A binder for this site on the bacterial bifunctional protein GlmU faced a surface of mixed chemistry. Its helices and loops carried leucine, valine and phenylalanine alongside amides, charged groups and backbone polar atoms. Covering nonpolar groups is usually favorable, but covering a polar group takes away its water, a cost that a new hydrogen bond can repay.

Target sequence: MNIVIPMAGLGSRFSHCGFTLPKPLIKVAQKPMYRHAVDCLPLHLASKLIFILRDNEFVKQLSNDIEAHYGFLLNCSIVVLEHDTAGQAETFLASERHLDINEPTLIHNCDTYFKENFTWTSLLAKDVDGAIVLFKSQECRWSYVSLDETHMKVIEIEEKKVISTNASTGTYFFKDTAGLLATIRQLIAHDVRENNEYYLSTVYKDMLKRGQHIIPLWTKTMMCFGTPQDLVDSLNNMLLNSRVLS

Starting binder, a 91-residue minibinder: NFTLEFLLSFLKIFLSDPSFPELSKKDIENFIDLFEEMLEILRIIYKHPKDDDDDDDEEEKKFIEMIQRAIELFEEALKKLRKLAKRYKKR

The two are predicted to dock like this:
């Protein structure tokens, strides 16, 4: 499968607080946050591993870290954006020439760790059009999904609207990579934005309108590193799960 | 802010834990590393308060006071952990 890691965010929540490193290289428990995010993925199933970087003063430093840890073990590509994008769906298009079009695509945020409560090889064997990795939340910052009566099928998705307790980790699986690219291009061509951005959740809305089959995938644990407060929360969670408290 | 209150409660319990001197050398080293990391983050937040446009001075005051208290508790915890680490080096 293609595994794509968009890493082109501004990280302004960190830079405005005085952090001097680019967000992906900020350490969480002695390890850069983006490596926590990548290392929780099924890298042994990756035919392509693609990192999408922002064109800024940190490109060389981040590229060197990626090459040192992933460049020799995996079929790895680094894509540097030539211009700003209007959200994660547009950012993903920069990876097109590096994708294996005949393989499914997994897109995952660089600031999120999770432990899966499902089997990746079982997902690849399923006859589904897409899947979304979920955890329980009520915070309005996430994408949310509604499930059918069996809890086996996604029937509605909304960006930053709490329509359920089922929040997305920002980990999106698409069976048809060519269809994914085509849908994103149509969203951009028709200027279909939510909050002035092109979201991957909007791709799923289009898929649901077309009657496509999208399933939930559950996590056991989830940690976000997206803001300084998220770092405090995640380190606190690591402390609480230590042997000292148990 | 709920998370900070929970963190402060955790630190108070950790500092009063009678099993604190029985930590392994590896546990002590891991906690020193994590607490130093947490202190670095908290000190940055303390010096550069809030990147949002929230202008509620009372909530911001309470948040900064909680950050300062957390810094003080982590500094105290680190002093204890470093003393324990010295005991292992002497053995």
């Amino acid at each position: 499968m293609n595994i794509v890691i968009p890493m082109a965010g501004l990280g302004s929540r960190f830079s405005h607080c005085g952090f001097t490193l680019p967000k992906p290289l900020i350490k969480v428990a002695q390890k850069p946050m983006y490596r926590h995010a990548v290392d929780c993925l099924p890298l042994h199933l990756a035919s392509k591993l693609i990192f999408i970087l922002r064109d800024n003063e940190f490109v060389k430093q981040l590229s060197n870290d990626i090459e040192a840890h992933y460049g020799f073990l995996l079929n790895c590509s680094i894509v540097v954006l030539e211009h700003d994008t209007a959200g994660q769906a547009e950012t993903f298009l920069a990876s097109e020439r590096h994708l294996d079009i005949n393989e499914p695509t997994l897109i995952h945020n660089c600031d999120t760790y999770f432990k899966e409560n499902f089997t990746w090889t079982s997902l690849l064997a399923k006859d589904v059009d897409g899947a979304i990795v979920l955890f329980k939340s009520q915070e309005c910052r996430w994408s949310y999904v509604s499930l059918d009566e069996t809890h086996m099928k996604v029937i509605e998705i909304e960006e930053k609207k709490v329509i359920s307790t089922n929040a997305s980790t920002g980990t999106y699986f698409f069976k048809d990579t060519a269809g994914l690219l085509a849908t994103i291009r149509q969203l951009i061509a028709h200027d279909v934005r939510e909050n002035n951005e092109y979201y991957l959740s909007t791709v799923y809305k289009d898929m649901l309108k077309r009657g496509q089959h999208i399933i939930p995938l559950w996590t056991k644990t989830m940690m976000c590193f997206g803001t300084p407060q998220d770092l405090v929360d995640s380190l606190n969670n690591m402390l609480l799960n230590s042997r000292v408290l148990s | 802010n709920f998370t900070l209150e929970f963190l402060l409660s955790f630190l108070k319990i950790f500092l009063s834990d009678p099993s604190f001197p029985e930590l392994s050398k590896k546990d002590i080293e891991n906690f020193i590393d994590l607490f130093e990391e947490m202190l670095e983050i908290l000190r940055i937040i303390y010096k550069h308060p809030k990147d949002d446009d929230d202008d509620d001075d009372e909530e911001e005051k309470k948040f900064i006071e909680m950050i300062q208290r957390a810094i003080e508790l982590f500094e105290e915890a680190l002093k204890k952990l470093r003393k324990l680490a010295k005991r292992y080096k002497k053995r």

All structures were computed, and every statement about binding came from a prediction of the interface, not from measurement.

At the start, binder helix 2 ran from target A29 and Q30 past L235 toward F19, while helix 1 lay against target D233, N236 and L240. Each round made replacements in the binder and compared the result with the incumbent, the best design so far.

Round 1 tried F6K, and predicted binding was unchanged. This helix 1 phenylalanine had only grazed target N236, and lysine found no lasting partner, so there seemed little to lose. The starting design stayed.

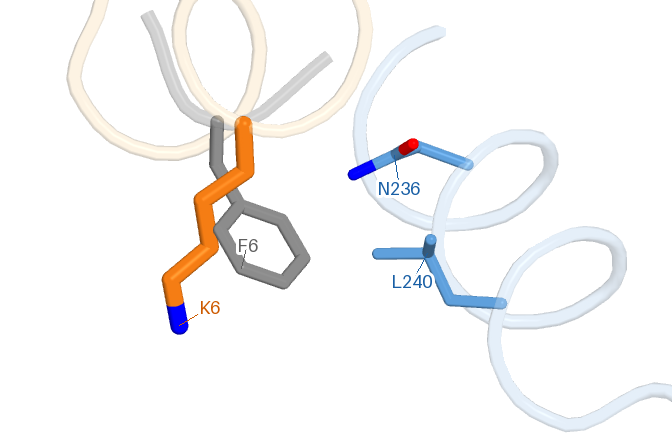
F6K near target N236 and L240, with the old side chain gray, the new one orange and target residues blue. Each close-up shows one of several predicted models, with close polar atoms joined by dashes; the text counts only contacts that most of the models share.

In round 2, L7N/F10I came out level in the prediction and was not kept. In helix 1, position 7 loosened against target N236, and position 10 gave up its packing on target L239, L240 and L245. The contacts did not explain why this cost so little.

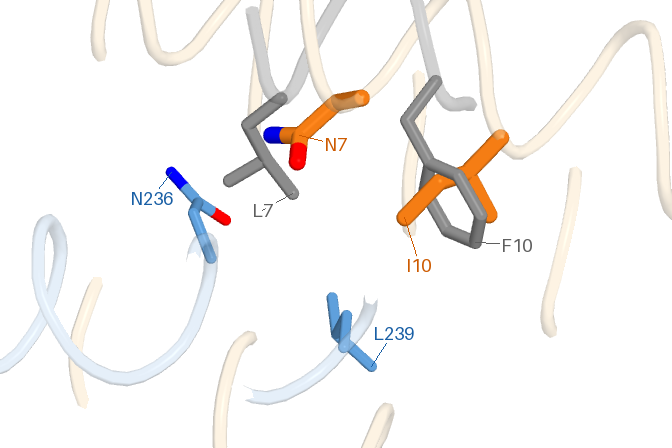
L7N/F10I near target N236 and L239, with the old binder laid onto the new pose.

Round 3 brought I45D and a predicted loss. The helix 2 isoleucine had rested on target P228, and the variant could not be placed with confidence. A carboxylate is costly to strip of water, and a proline ring probably offered nothing in return.

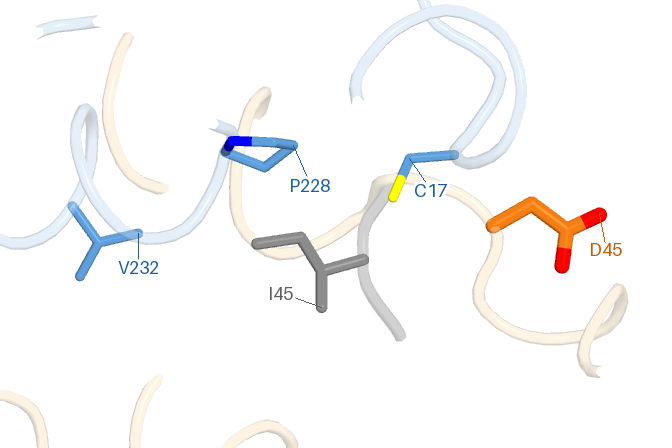
I45D laid onto the earlier pose, near target C17, P228 and V232.

With M38G/D51E in round 4, predicted binding was reduced and the pose became uncertain. M38 in helix 2 had covered target V232 and L235, whereas loop residue D51 had no steady contact. Glycine, which removes packing and weakens helices, was the likelier cause, though it was not tested alone.

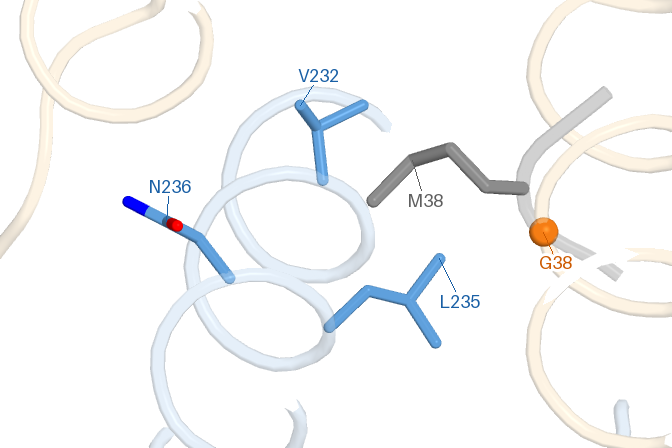
M38G beside target V232, L235 and N236.

Round 5 combined D33I/F63Y, which came out ahead in the prediction and became the incumbent. In helix 2, isoleucine extended the aspartate's contact with target Q30 to include A29. In helix 3, tyrosine turned a glancing contact with target Q229 into a hydrogen bond, something phenylalanine's ring lacks the hydroxyl to make. Either change could have helped.

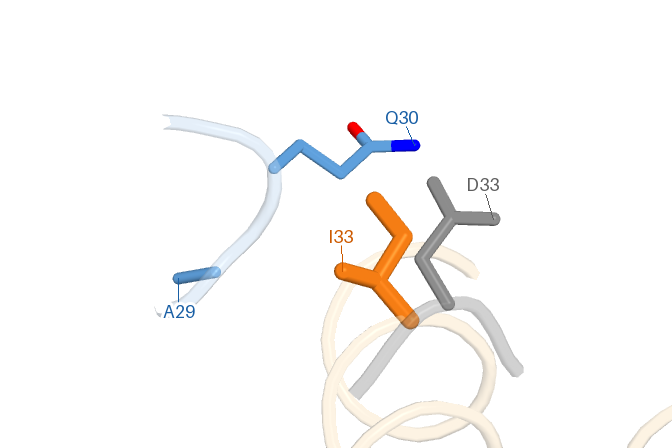
D33I beside target A29 and Q30.

I44K, in round 6, was expected to enhance affinity and was carried forward. Isoleucine in helix 2 had packed against target C17 and F19. Lysine kept the F19 contact and hydrogen-bonded to the backbone of target G18. It apparently suited this spot by offering both a hydrocarbon stem for the ring and an amine for the loop's backbone.

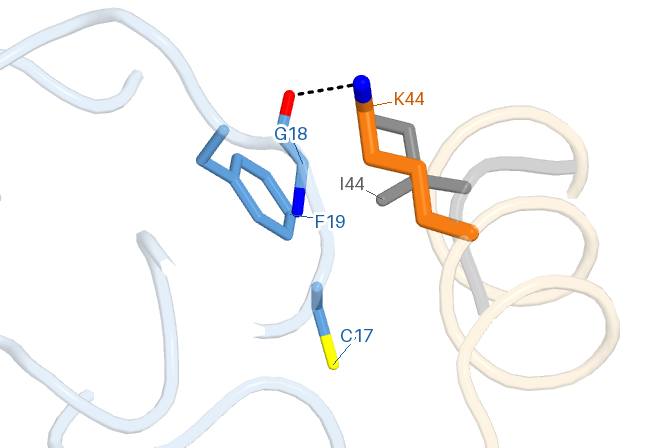
I44K beside target C17, G18 and F19.

Round 7 tested F35Y/K44E, and predicted binding was sharply reduced, with no reliable pose. Glutamate could not donate the hydrogen bond that lysine had made to target G18. Tyrosine added a hydroxyl to a helix 2 ring that had lain on nonpolar target L239. Both were plausible liabilities.

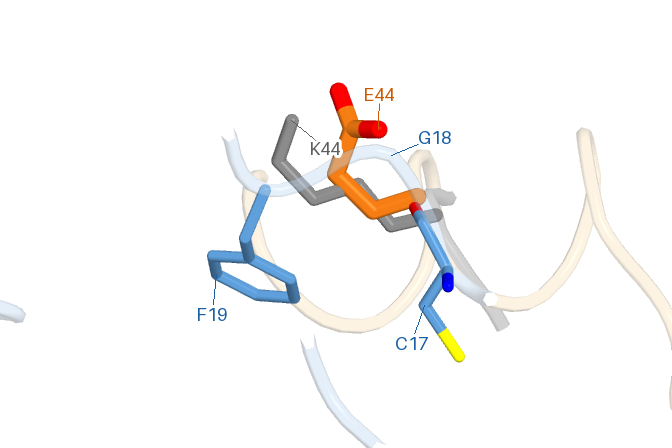
K44E near target C17, G18 and F19.

In round 8, N1Y/F6V/E37Q/I41W fell far behind in the prediction and could not be positioned reliably. Binder N1 had brushed target Q229, and F6 had by now settled on target L240. In helix 2, E37 had hydrogen-bonded to the backbone of target A29 and Q30, while I41 had nestled among target F19, P228, L231 and V232. Tryptophan may have overfilled that space, and glutamine may have weakened those bonds.

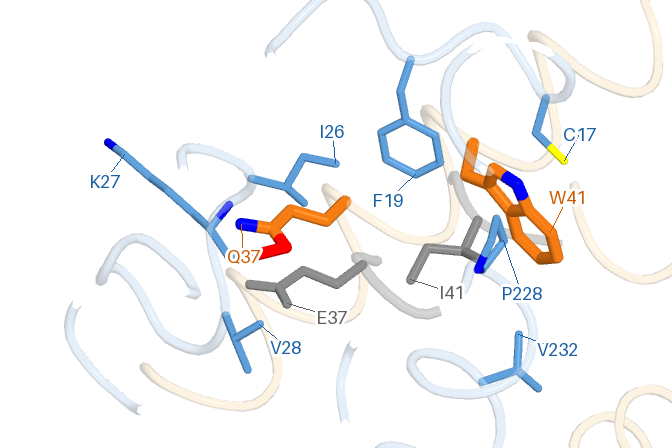
E37Q/I41W near target C17, F19, I26, K27, V28, P228 and V232.

Round 9 introduced L4M/F10I/L34I/L42S, a predicted gain that made a new incumbent. In helix 1, M4 just reached target Q229, and I10 packed on target L240, which the phenylalanine by then only skimmed. In helix 2, position 34 traded target A29 for L235 while keeping L239. Serine at 42 largely withdrew from target V232, and binder F74 gained contact there. Better nonpolar fit was a reasonable reading, but no single replacement could claim the credit.

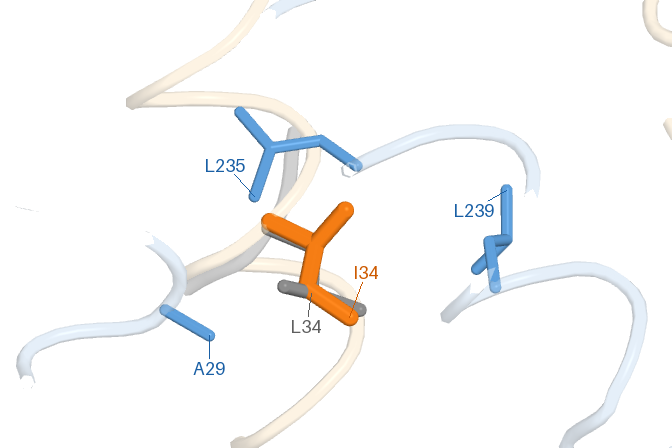
L34I beside target A29, L235 and L239.

L23I/I34K, in round 10, was expected to reduce affinity greatly and gave no trustworthy pose. Loop residue L23 had no steady contact in the incumbent, but I34 had lain against target L235 and L239. Placing a charge against these leucines was probably the main penalty.

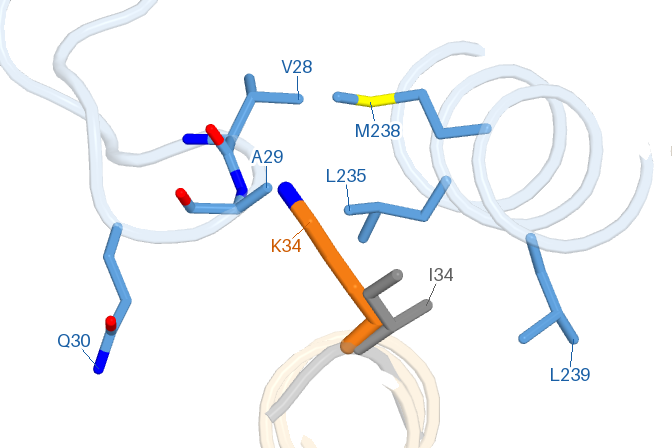
I34K laid onto the earlier pose, near target V28, A29, Q30, L235, M238 and L239.

Round 11 made F14L/D27E/E37M/S42Q, with a large predicted loss. Binder positions 14 and 27 stayed clear of the target, and Q42 packed on target V232. M37 touched target V28, A29 and L235 but forfeited the glutamate's backbone hydrogen bonds. Elsewhere, binder H48 lost its bond to target C17, and binder K50 approached the like-charged target R13. Extra packing apparently could not offset these changes.

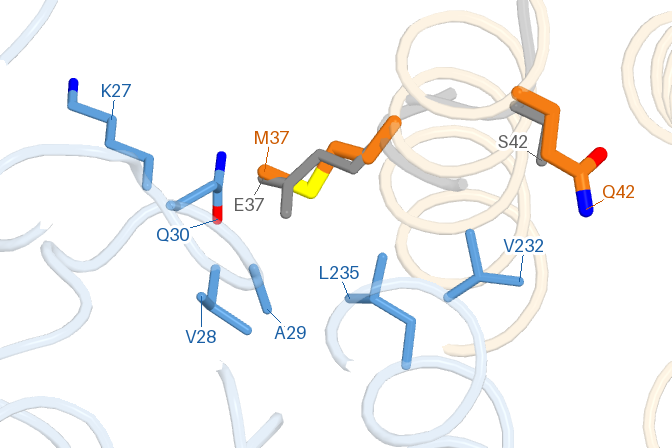
E37M/S42Q near target K27, V28, A29, Q30, V232 and L235.

For E37D/S42I in round 12, predicted binding was again much reduced, and the pose was unresolved. Aspartate kept the charge but, being one carbon shorter, may have failed to reach the backbone of target A29 and Q30. Isoleucine also added bulk where serine had scarcely met target V232.

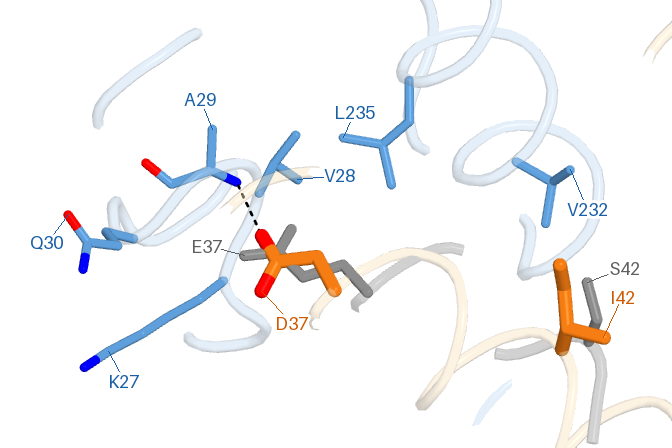
E37D/S42I near target K27, V28, A29, Q30, V232 and L235.

Round 13 paired L7Q/H48A; predicted binding was improved, and both were retained. Glutamine kept the contact with target N236, placing an amide in polar surroundings. In the loop after helix 2, alanine still touched target C17 but gave up histidine's backbone bond to it and its packing on target H16. Binder P49 now packed on H16 and hydrogen-bonded to it through the backbone, suggesting that the smaller neighbor let the loop reseat.

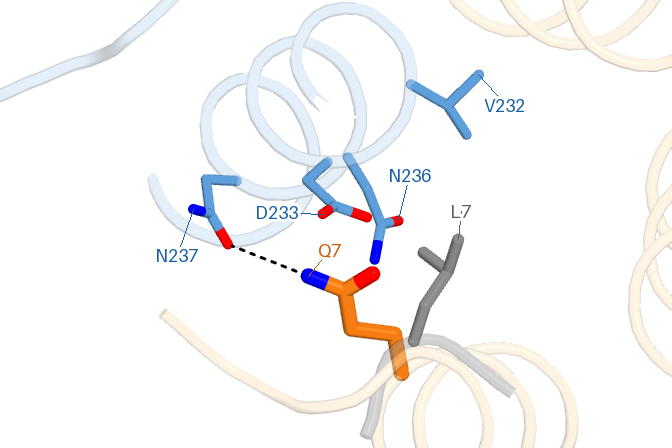
L7Q near target V232, D233, N236 and N237.

Q68E/R91Q left predicted binding unchanged in round 14, so the incumbent stood. Neither the helix 3 position nor the binder's C-terminal residue held the target before or after, consistent with these charge changes mattering little.

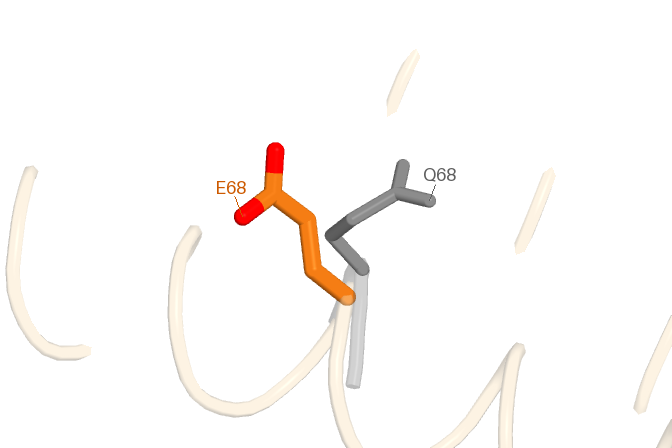
Q68E, with no target residue close enough to be drawn.

In round 15, F2M/E37P came out behind in the prediction. Binder position 2 remained out of contact. Proline touched target L235 but could not replace the hydrogen bonds to target A29 and Q30, and it may have distorted helix 2. Binder M38 also slipped off target V232.

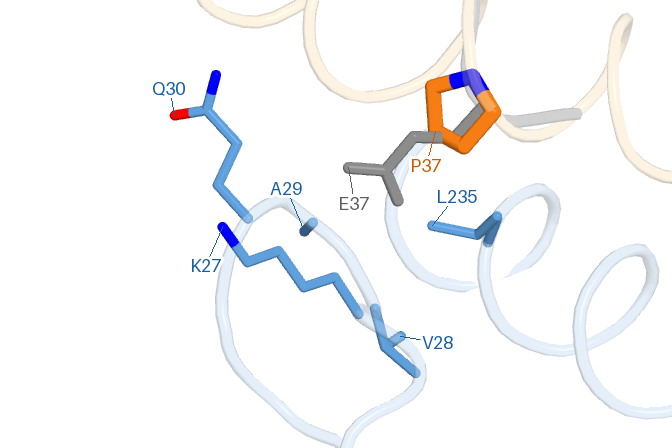
E37P near target K27, V28, A29, Q30 and L235.

Round 16 tried I13K/F74Q, which was expected to enhance affinity and took over as incumbent. Position 13 in helix 1 had no steady contact either way, and position 74 in helix 3 mostly let go of target V232, as did binder M38. However, binder Q7 exchanged packing on target N236 for a backbone hydrogen bond, and I10 gained target N236 and L239. The benefit may have come indirectly, through a resettling of helix 1.

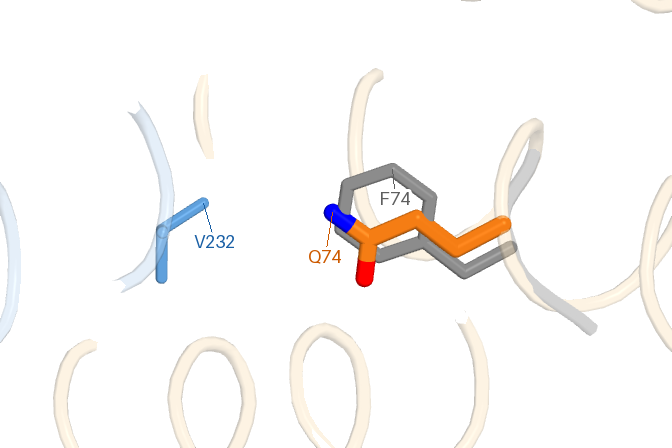
F74Q beside target V232.

With D51R in round 17, predicted binding was unchanged and the incumbent stayed. Neither charge gave this loop position a lasting contact with the target.

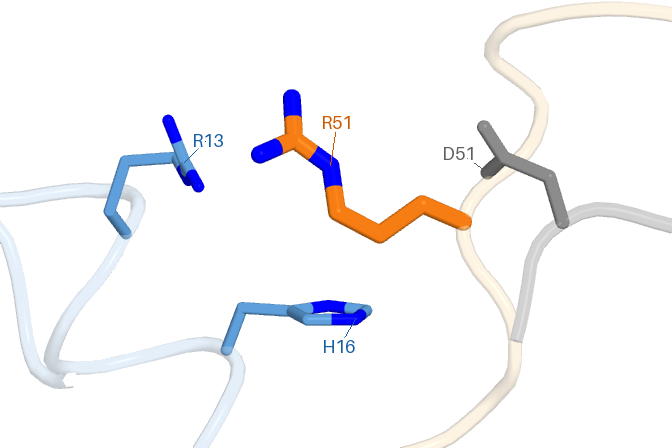
D51R near target R13 and H16.

The best design was that of round 16, which carried L4M/L7Q/F10I/I13K/D33I/L34I/L42S/I44K/H48A/F63Y/F74Q. It came out far ahead of the start in the prediction, with a confidently modelled interface.

Final binder: NFTMEFQLSILKKFLSDPSFPELSKKDIENFIIIFEEMLEISRKIYKAPKDDDDDDDEEEKKYIEMIQRAIELQEEALKKLRKLAKRYKKR

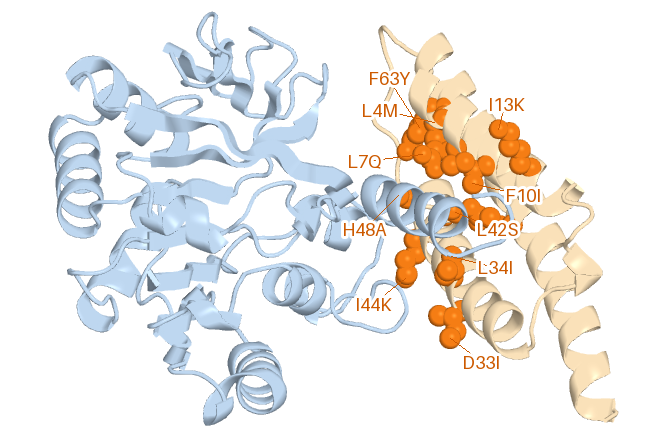
The whole final complex, with the target pale blue, the binder pale orange and side chains that differ from the start as orange spheres.

For this target, the predictions favored a nonpolar stripe along binder helix 2. I34 and M38 covered target L235, I41 fitted among target F19, P228, L231 and V232, and I45 rested on target P228. Binder I10, F14, F31, F35 and I34 surrounded target L239.

Around that stripe, they favored polar groups with specific partners: binder E37 for the backbone of target A29 and Q30, K44 for the backbone of target G18, and Y63 for target Q229. In the final model, binder Q7 also hydrogen-bonded to target N236 and N237. Small residues at binder positions 42 and 48 accompanied predicted gains.

The predictions argued most directly against aspartate at binder position 45. Lysine at 34, glycine at 38, tryptophan at 41, tyrosine at 35 and glutamate at 44 also looked best avoided, although each came with other replacements. The same caution applied to E37: every variant that replaced it fell behind, even one that kept its charge.